Scientist: The target is an ApeI dehydratase-like domain-containing protein, with this sequence: MNPAAHATVLRIAANHPSLPGHFPGQPIVPGVVLIDCVLQEAERWLQRPVHVLALPNAKFTAPLLPDQAAELQLKLDADELRFTLSRDGAALAQGLFRIAPMGNAAA

The starting binder is a nanobody, numbered sequentially along its chain: EVQLVESGGGLVQAGDSLRLSCTASGRTLSDYLVAWFRQAPGKEREFVSVIIIRIGVTDYADSVRGRFSISADSAKNTVYLQMNSLKPEDTAVYYCAVSWLVIMDSDELKGSVDHWGQGTQVTVSS

Structure prediction before any mutation:
């Protein structure tokens, strides 16, 4: 069986409650909001709750602005959920979640 | 704009416990990666602990793992550092820090901190 993988597009609306009033002159999407969105997409893809045990590796290298589209890639290998975010071929973020074992196989 | 105020420092004996608080105003701490750093006299500021409130993830420097615990109370917009089994080597000014970016490498995180608190002194005597 091939490793499980998923690709989709993320976009955070400019009216998202977390956006107003951060960085002077330009709102950017908070990194923790992006992580929350990544996990929500993982739950939609896997059709089960995703319970994060650890985030041993994560790095955001460039900001994402409101209403900009980002390409999200997800890969699940056992209990390791890997993600990359990119835009126009340039890396924005990458990381690894360690998630709880699949206890509810009958989703 | 976020403002950070640390409290709870003091003079204690080796083996004692202390709980530090970092209370924020202006922005909710759940929008940040929140960390504790400390600086001993003559040394560089070093990583102690980090929390990502939204997903409940925490991490610790090896020197404090098993003795310190980071937690949050979102209703009070406050992050805590529970420090148990304190040692003289834990003597330092402790700083609350927030980052808009998520960086889990402690050295890189230090350089990405957006706001620092003023610090609270912890002194552990033998």
């Amino acid at each position: 069986m091939n490793p499980a993988a998923h690709a989709t597009v993320l976009r955070i609306a400019a009216n998202h409650p977390s956006l107003p009033g951060h960085f002077p002159g330009q709102p950017i999407v908070p990194g923790v909001v992006l992580i929350d969105c990544v996990l929500q997409e993982a739950e939609r893809w896997l059709q089960r709750p995703v319970h994060v045990l650890a985030l041993p590796n994560a790095k955001f290298t460039a900001p994402l602005l409101p209403d900009q589209a980002a390409e999200l890639q997800l890969k699940l290998d056992a209990d390791e959920l890997r993600f990359t975010l990119s835009r126009d071929g340039a890396a924005l973020a990458q990381g690894l979640f360690r998630i709880a074992p699949m206890g509810n196989a009958a989703a | 704009e976020v403002q950070l105020v640390e409290s709870g420092g003091g003079l204690v004996q080796a083996g004692d416990s202390l709980r530090l608080s970092c209370t924020a105003s202006g922005r909710t701490l759940s929008d940040y990666l929140v960390a504790w750093f400390r600086q001993a006299p003559g040394k560089e500021r070093e990583f102690v602990s980090v929390i990502i409130i939204r997903i409940g993830v925490t991490d610790y420097a090896d020197s404090v793992r098993g003795r310190f615990s980071i937690s949050a109370d979102s209703a009070k917009n406050t992050v805590y550092l529970q420090m148990n089994s304190l040692k003289p080597e834990d003597t330092a000014v402790y700083y609350c820090a927030v980052s808009w970016l998520v960086i889990m490498d402690s050295d890189e995180l230090k350089g990405s901190v957006d706001h620092w608190g003023q610090g609270t002194q912890v002194t552990v005597s033998s």

Colleague: All structures and outcomes here are computed predictions rather than measurements, so real binding may differ.

Scientist: With the starting nanobody as the reference, what do p.Arg27Glu, p.Arg54Gly and p.Asp114Thr do in the first trial?

Colleague: Predicted affinity falls, so the reference stays. In CDR1, Arg27 hydrogen-bonds to the backbone of target Ser18 and Pro20. In CDR2, Arg54 hydrogen-bonds to target Ser18, lies against Val32 and forms a salt bridge with Asp36. Neither new residue keeps a steady contact, and binder Ile55 loses target Ile35. Position 114 in CDR3 has no lasting contact either way, so the arginines are the likelier cause.

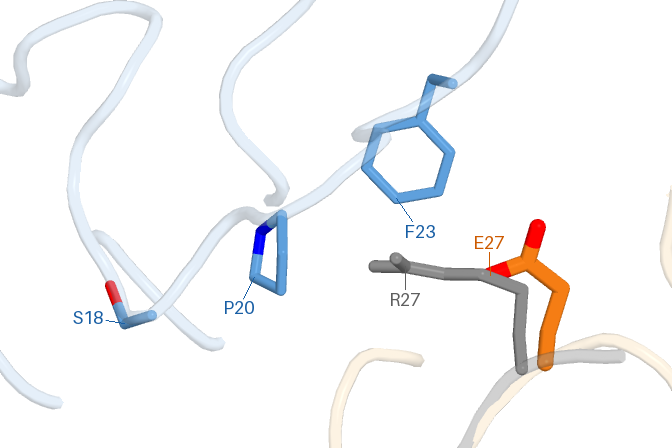
The p.Arg27Glu replacement, with the old side chain gray, the new one orange, and target Ser18, Pro20 and Phe23 blue. These views use one predicted model apiece and draw its polar contacts as dashes; the discussion ignores those that don't recur across predictions.

Scientist: What about p.Arg54Phe alone?

Colleague: Computed binding goes down sharply, and the nanobody can no longer be placed reliably on the target. An aromatic ring offers neither a charge for target Asp36 nor a hydrogen bond for Ser18, which may be why it substitutes so poorly.

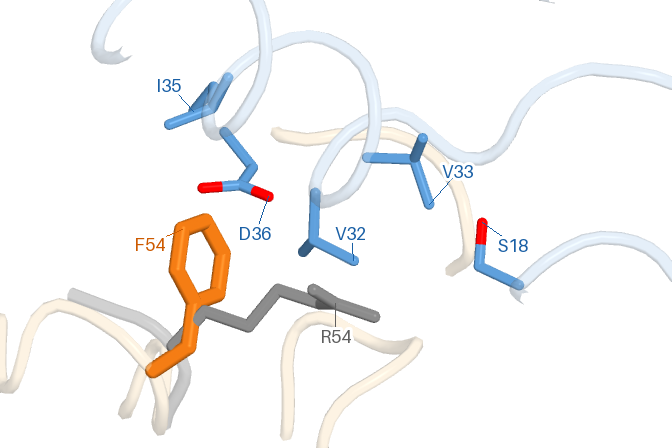
The p.Arg54Phe replacement beside target Ser18, Val32 and Asp36.

Scientist: How does the trial with p.Arg54Ile, p.Val102Ala and p.Asp114Tyr fare?

Colleague: The modelled interaction gets much weaker, with no dependable arrangement of the complex. In the reference, Val102 of CDR3 sits among target Gly31, Val32, Ile35 and Phe60. Alanine would fill less of that hydrophobic patch, and isoleucine cannot keep the salt bridge at binder position 54, but their effects cannot be separated.

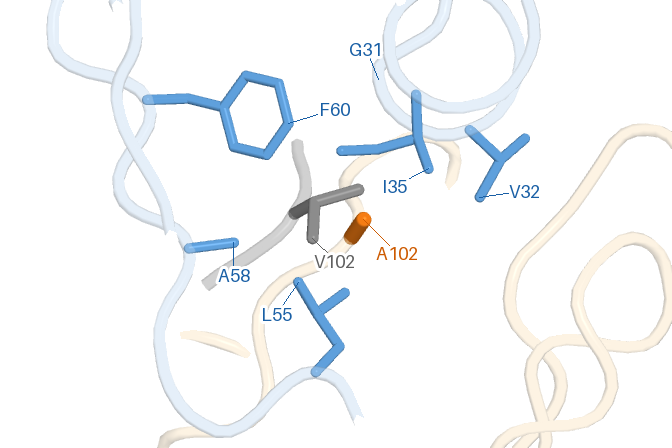
The p.Val102Ala replacement among target Gly31, Val32, Ile35 and Phe60.

Scientist: And p.Arg27His with p.Val102Phe?

Colleague: Predicted affinity rises, and this design becomes the reference. Phe102 keeps valine's neighbours and its backbone hydrogen bond with target Phe60, plausibly filling the patch more fully. His27 rests against target His22 in place of arginine's hydrogen bonds. Binder Val57, Leu101 and Ile103 also gain contacts with target Val52, Pro63 and Lys59, respectively. Either replacement could be responsible.

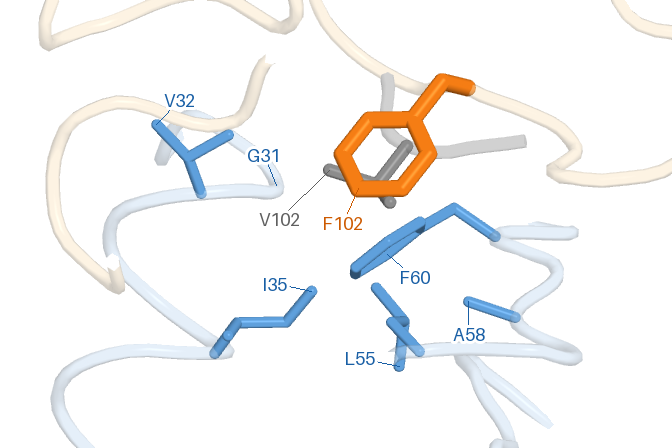
The p.Val102Phe replacement among target Gly31, Val32, Ile35 and Phe60.

Scientist: From there, what happens with p.Arg54Ile and p.Phe102Pro?

Colleague: Predicted binding is reduced. Ile54 touches target Asp36 but cannot pair with its charge. Pro102 still occupies the hydrophobic patch, yet proline has no amide hydrogen, and the backbone bond with target Phe60 disappears. Binder Trp100 gains a backbone bond with target Val32, apparently too little to offset this and the contacts shed by binder Ile52, Ile55 and Val57.

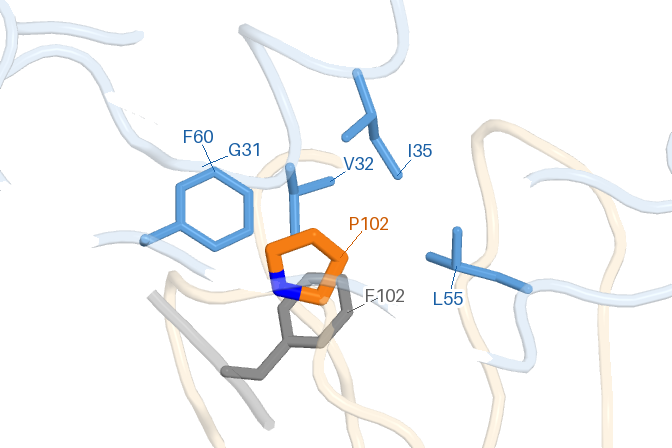
The p.Phe102Pro replacement near target Val32, Ile35 and Phe60, with the old binder laid onto the new pose.

Scientist: What comes of p.Leu33Trp with p.Leu101Val?

Colleague: Predicted affinity falls steeply, and the binding geometry becomes uncertain. Leu33 in CDR1 only grazes target Val32, while Leu101 in CDR3 lies against target Phe60 and Pro63. Tryptophan may crowd the binder's own loops, or valine may be too short to cover leucine's partners.

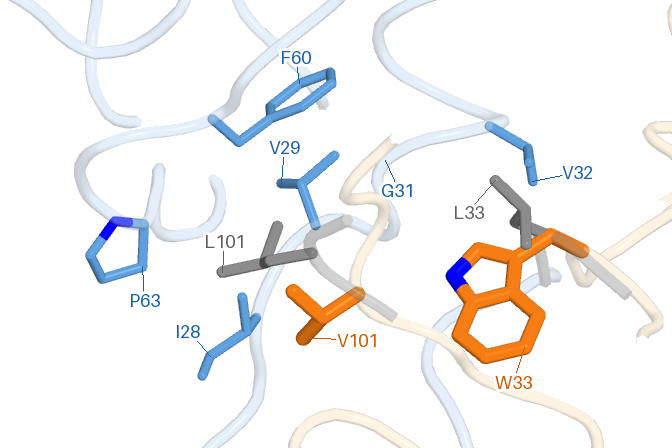
The p.Leu101Val and p.Leu33Trp replacements with target Val32, Phe60 and Pro63.

Scientist: How about p.Val57Ile and p.Leu101Phe?

Colleague: Computed binding goes down. Ile57 in CDR2 meets target Val52, Ala54 and Leu55, just as valine does. Phe101 keeps target Phe60 and Pro63 and adds Ala62. The contacts do not explain the decline.

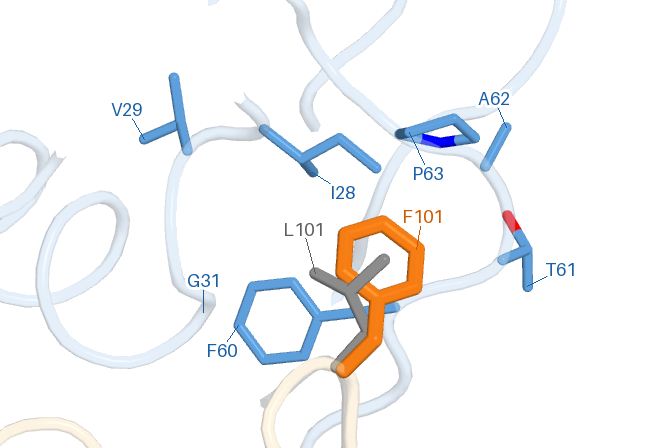
The p.Leu101Phe replacement beside target Phe60, Ala62 and Pro63.

Scientist: What is the outcome for p.Tyr32Arg, p.Ile52Leu and p.Arg54Lys?

Colleague: Predicted binding is greatly reduced, leaving no trustworthy structure to inspect. In the reference, binder Tyr32 hydrogen-bonds to target His22, Ile52 and Arg54 both touch target Val32, and Arg54 pairs with target Asp36. Lysine keeps the charge and leucine the hydrophobicity, so reach and shape may matter, though the new arginine in CDR1 could equally be responsible.

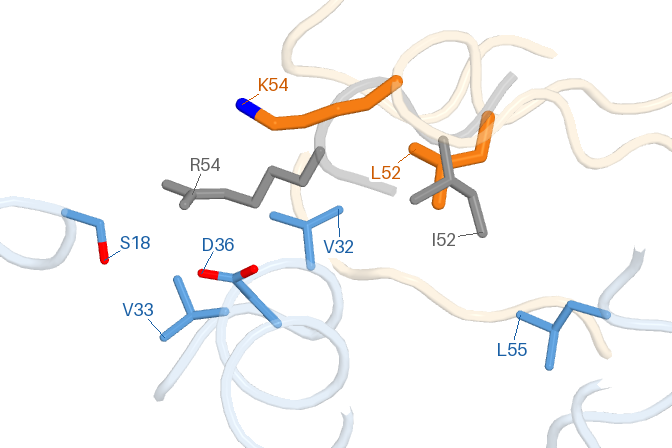
The p.Arg54Lys and p.Ile52Leu replacements near target Ser18, Val32 and Asp36.

Scientist: And the trial combining p.Tyr32Leu, p.Leu101Ile and p.Ile103Val?

Colleague: The modelled interaction gets far weaker. Binder Leu32 lacks tyrosine's hydrogen bond to target His22 and only brushes target Val32. Ile101 keeps target Phe60 but trades Pro63 for Ile28. Val103 still meets target Lys59, and binder Met104 gains target Asn57. These modest shifts do not clearly account for so large a drop.

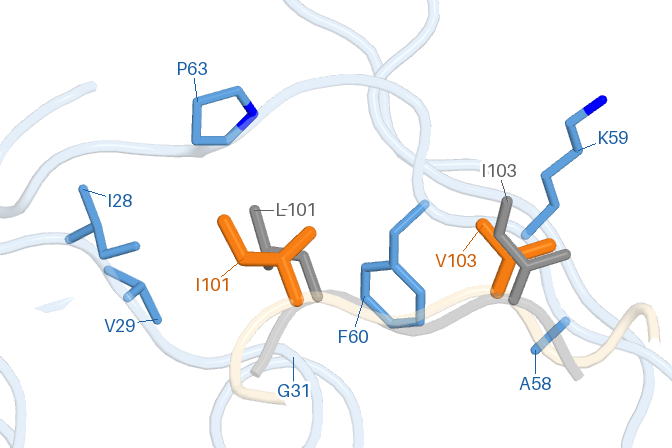
The p.Leu101Ile and p.Ile103Val replacements with target Ile28, Lys59, Phe60 and Pro63.

Scientist: What do p.Asp31Leu, p.Tyr32Phe and p.Val57Phe do together?

Colleague: Computed binding goes up, and all three enter the reference. In CDR1, Asp31 lies against target Ser18 and His22, whereas Leu31 meets target Pro30, a suitably nonpolar partner. Binder Phe32 gives up the hydrogen bond to His22. Phe57 covers target Ala54 and Leu55 but no longer Val52. Binder Arg54 and Ile55 gain target Val33 and Asp36, respectively, while Phe102 loses target Ile35. Better hydrophobic matching is a plausible reason, though no single replacement is isolated.

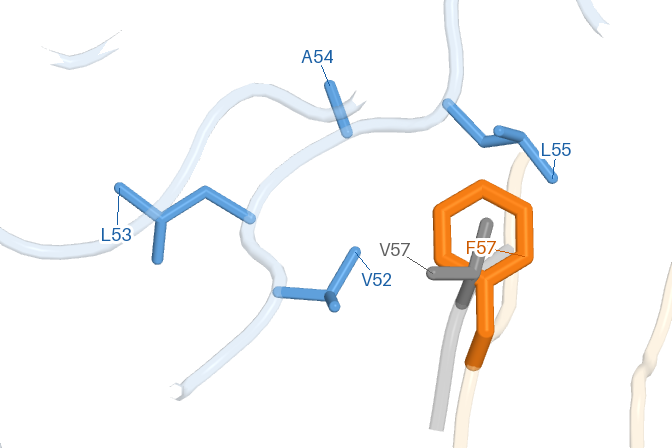
The p.Val57Phe replacement beside target Val52, Ala54 and Leu55.

Scientist: On that background, how do p.Leu31Gly and p.Ile55Leu fare?

Colleague: Predicted affinity falls a long way, and the nanobody's placement is unresolved. Glycine removes the side chain that meets target Pro30 and may loosen CDR1. Ile55 in CDR2 normally fits against Ile35, Asp36 and Leu39 on a target helix, where leucine's different branching may fit less well.

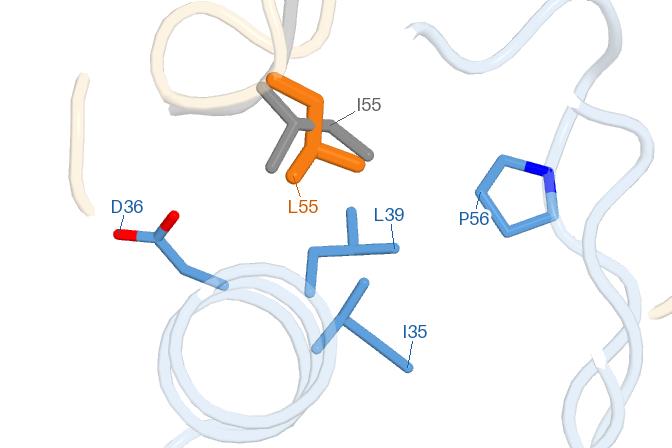
The p.Ile55Leu replacement beside target Ile35, Asp36 and Leu39.

Scientist: What about p.Leu101Val, p.Ile103Trp and p.Met104Thr, all in CDR3?

Colleague: Predicted binding is severely reduced. Val101 hardly reaches the target, whereas leucine contacts its Ile28, Phe60 and Pro63. Trp103 leaves target Lys59 for Val32, Ile35 and Pro56. Thr104 loses methionine's backbone hydrogen bond with target Ala58, and binder Trp100 loses its bond to target Ile28. The pattern suggests that the loop is displaced from the target strand.

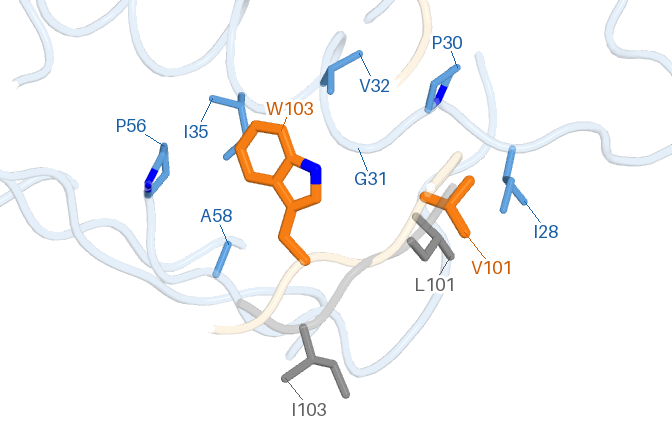
The p.Ile103Trp and p.Leu101Val replacements with target Ile28, Val32, Ile35 and Pro56.

Scientist: What does restoring tyrosine with p.Phe32Tyr do?

Colleague: Predicted binding is essentially unchanged, so the reference keeps Phe32. Tyrosine only skims target His22 and Val32, although binder His27, Leu31 and Trp100 pick up contacts. Either ring seems acceptable, which suggests that the earlier gain comes from binder Leu31, Phe57 or both.

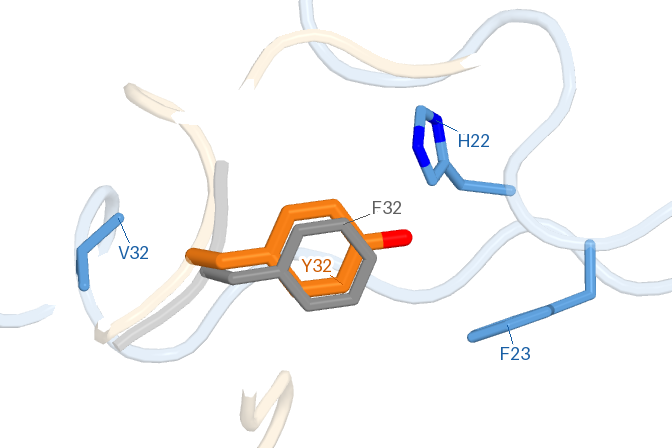
The p.Phe32Tyr replacement near target His22, Phe23 and Val32.

Scientist: And p.Leu31Ile with p.Leu101Phe?

Colleague: Computed binding goes down markedly. Ile31 contacts target Pro20 instead of Pro30. Phe101 retains leucine's partners and binder Phe102 regains target Ile35, but Trp100 loses its hydrogen bond to the backbone of target Ile28. Both trials containing Phe101 lose ground, so the ring may be too bulky, although it never appears alone.

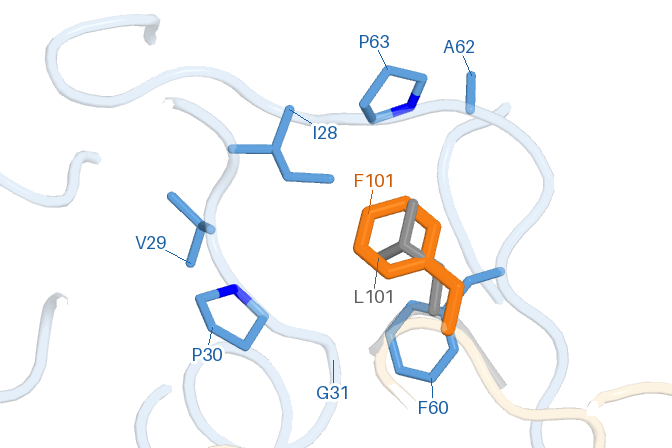
The p.Leu101Phe replacement among target Ile28, Phe60 and Pro63.

Scientist: How does the binder respond to p.Trp100Tyr and p.Met104Gln?

Colleague: The modelled interaction gets much weaker. Trp100 spans target Phe23, Ile28 and Pro30 and hydrogen-bonds to the backbones of Ile28 and Gly31, while the smaller tyrosine keeps only Phe23. Polar Gln104 loses target Leu55 and the backbone bond with Ala58. Binder Leu101 and Phe102 shed contacts too, as though this stretch of CDR3 loosens at both ends.

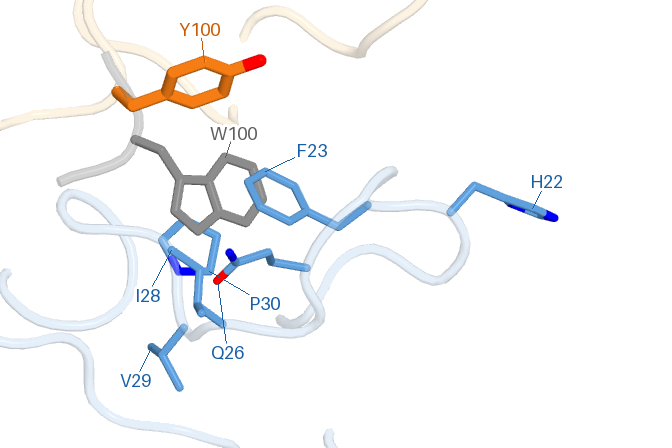
The p.Trp100Tyr replacement beside target Phe23, Ile28 and Pro30.

Scientist: What happens in the trial with p.Leu31Met and p.Ile103Leu?

Colleague: Predicted affinity falls sharply. Met31 makes only glancing contact around target Pro30, and Leu103 comes away from target Lys59. Binder Trp100 loses its bond to target Ile28, and Leu101 loses target Phe60. Both replacements stay hydrophobic, so side-chain shape probably matters at one or both sites.

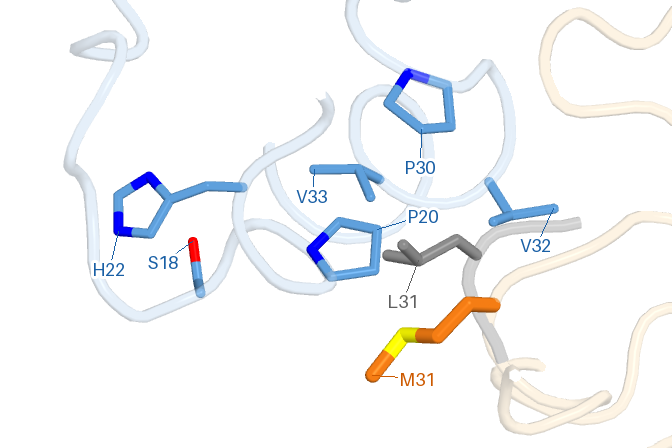
The p.Leu31Met replacement near target Pro20, Pro30 and Val32.

Scientist: What about p.Met104Tyr by itself?

Colleague: Predicted binding is improved, and Tyr104 joins the reference. It keeps the contact with target Leu55 and the backbone bond with Ala58, though it no longer nestles against Ala58 as methionine does. The gain belongs to this replacement, but no new contact explains it. Perhaps a rigid ring covers Leu55 better than a flexible chain.

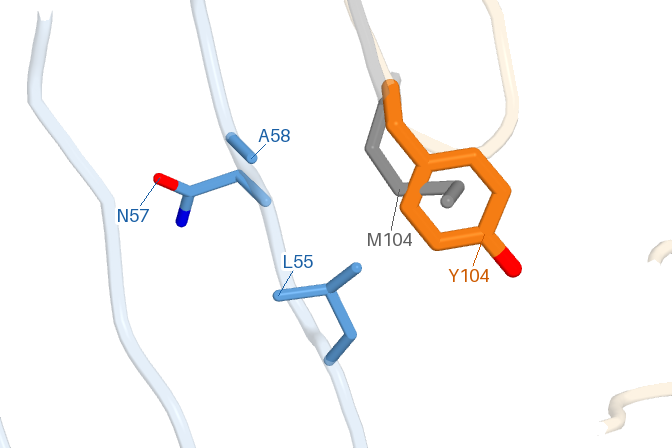
The p.Met104Tyr replacement beside target Leu55, Asn57 and Ala58.

Scientist: What follows from p.Phe102Tyr and p.Tyr104Pro?

Colleague: Computed binding goes down steeply. Tyr102 keeps target Phe60 but loses Gly31, Val32 and Ile35, possibly because its hydroxyl is costly to bury there. Pro104 cannot donate a backbone hydrogen bond, and the link to target Ala58 is gone. Binder Arg54 and Trp100 also lose contacts.

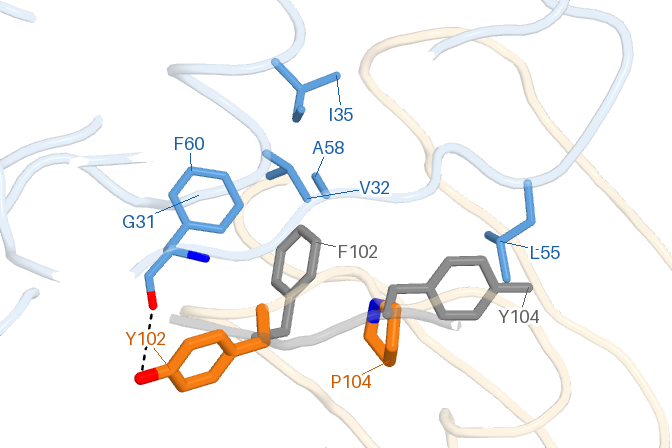
The p.Phe102Tyr and p.Tyr104Pro replacements with target Val32, Ile35, Ala58 and Phe60.

Scientist: And p.Leu33Asn with p.Asp105Gly?

Colleague: The modelled interaction gets far weaker, and no convincing complex emerges. Leu33 scarcely meets target Val32, and Asp105 in CDR3 only brushes target Pro56 and Asn57, so direct contacts explain little. These residues may instead support the shape of the binding loops.

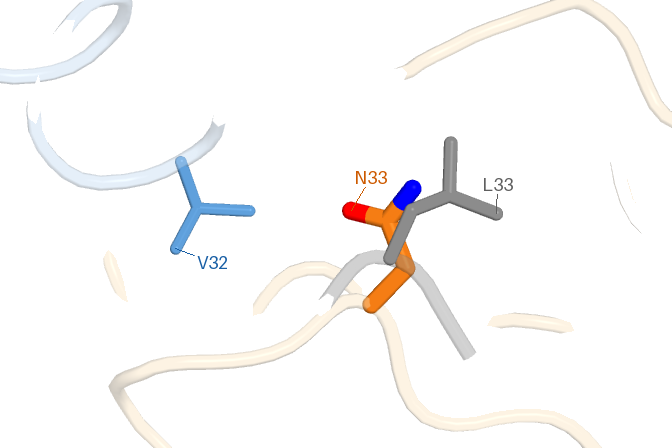
The p.Leu33Asn replacement near target Val32.

Scientist: Which design is best overall?

Colleague: It is the reference carrying p.Arg27His, p.Asp31Leu, p.Tyr32Phe, p.Val57Phe, p.Val102Phe and p.Met104Tyr. Its predicted binding is greatly improved over the start, and its interface is modelled with confidence.

Its sequence is: EVQLVESGGGLVQAGDSLRLSCTASGHTLSLFLVAWFRQAPGKEREFVSVIIIRIGFTDYADSVRGRFSISADSAKNTVYLQMNSLKPEDTAVYYCAVSWLFIYDSDELKGSVDHWGQGTQVTVSS

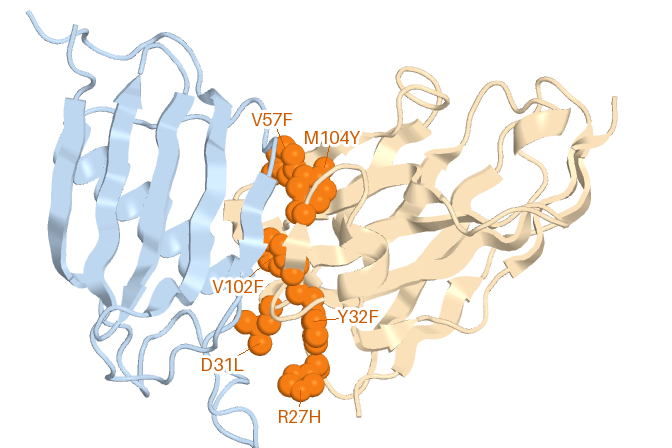
The whole final complex, with the target pale blue, the binder pale orange and the side chains that differ from the start as orange spheres.

Scientist: What does this target want from a binder?

Colleague: The predictions favor a hydrophobic CDR3 held by backbone hydrogen bonds, from binder Trp100, Phe102 and Tyr104 to target Gly31, Phe60 and Ala58, respectively. Tryptophan covers target Ile28 and Pro30, phenylalanine fills the patch around Val32 and Ile35, and tyrosine lies on Leu55. Between them, binder Leu101 meets target Ile28, Phe60 and Pro63, and Ile103 rests along target Lys59.

In CDR2, they favor Arg54 for its polar links to target Ser18 and Asp36, flanked by nonpolar Ile52, Ile55 and Phe57. In CDR1, Leu31 suits target Pro30, and position 32 accepts phenylalanine or tyrosine.

They disfavor replacing binder Arg54, putting proline at 102 or 104, shrinking Trp100, and disturbing Leu33 or Leu101. Even swaps among similar hydrophobic residues often accompany large predicted losses. Of these cautions, only the one about Arg54 has support from a replacement made alone, so the others are less certain.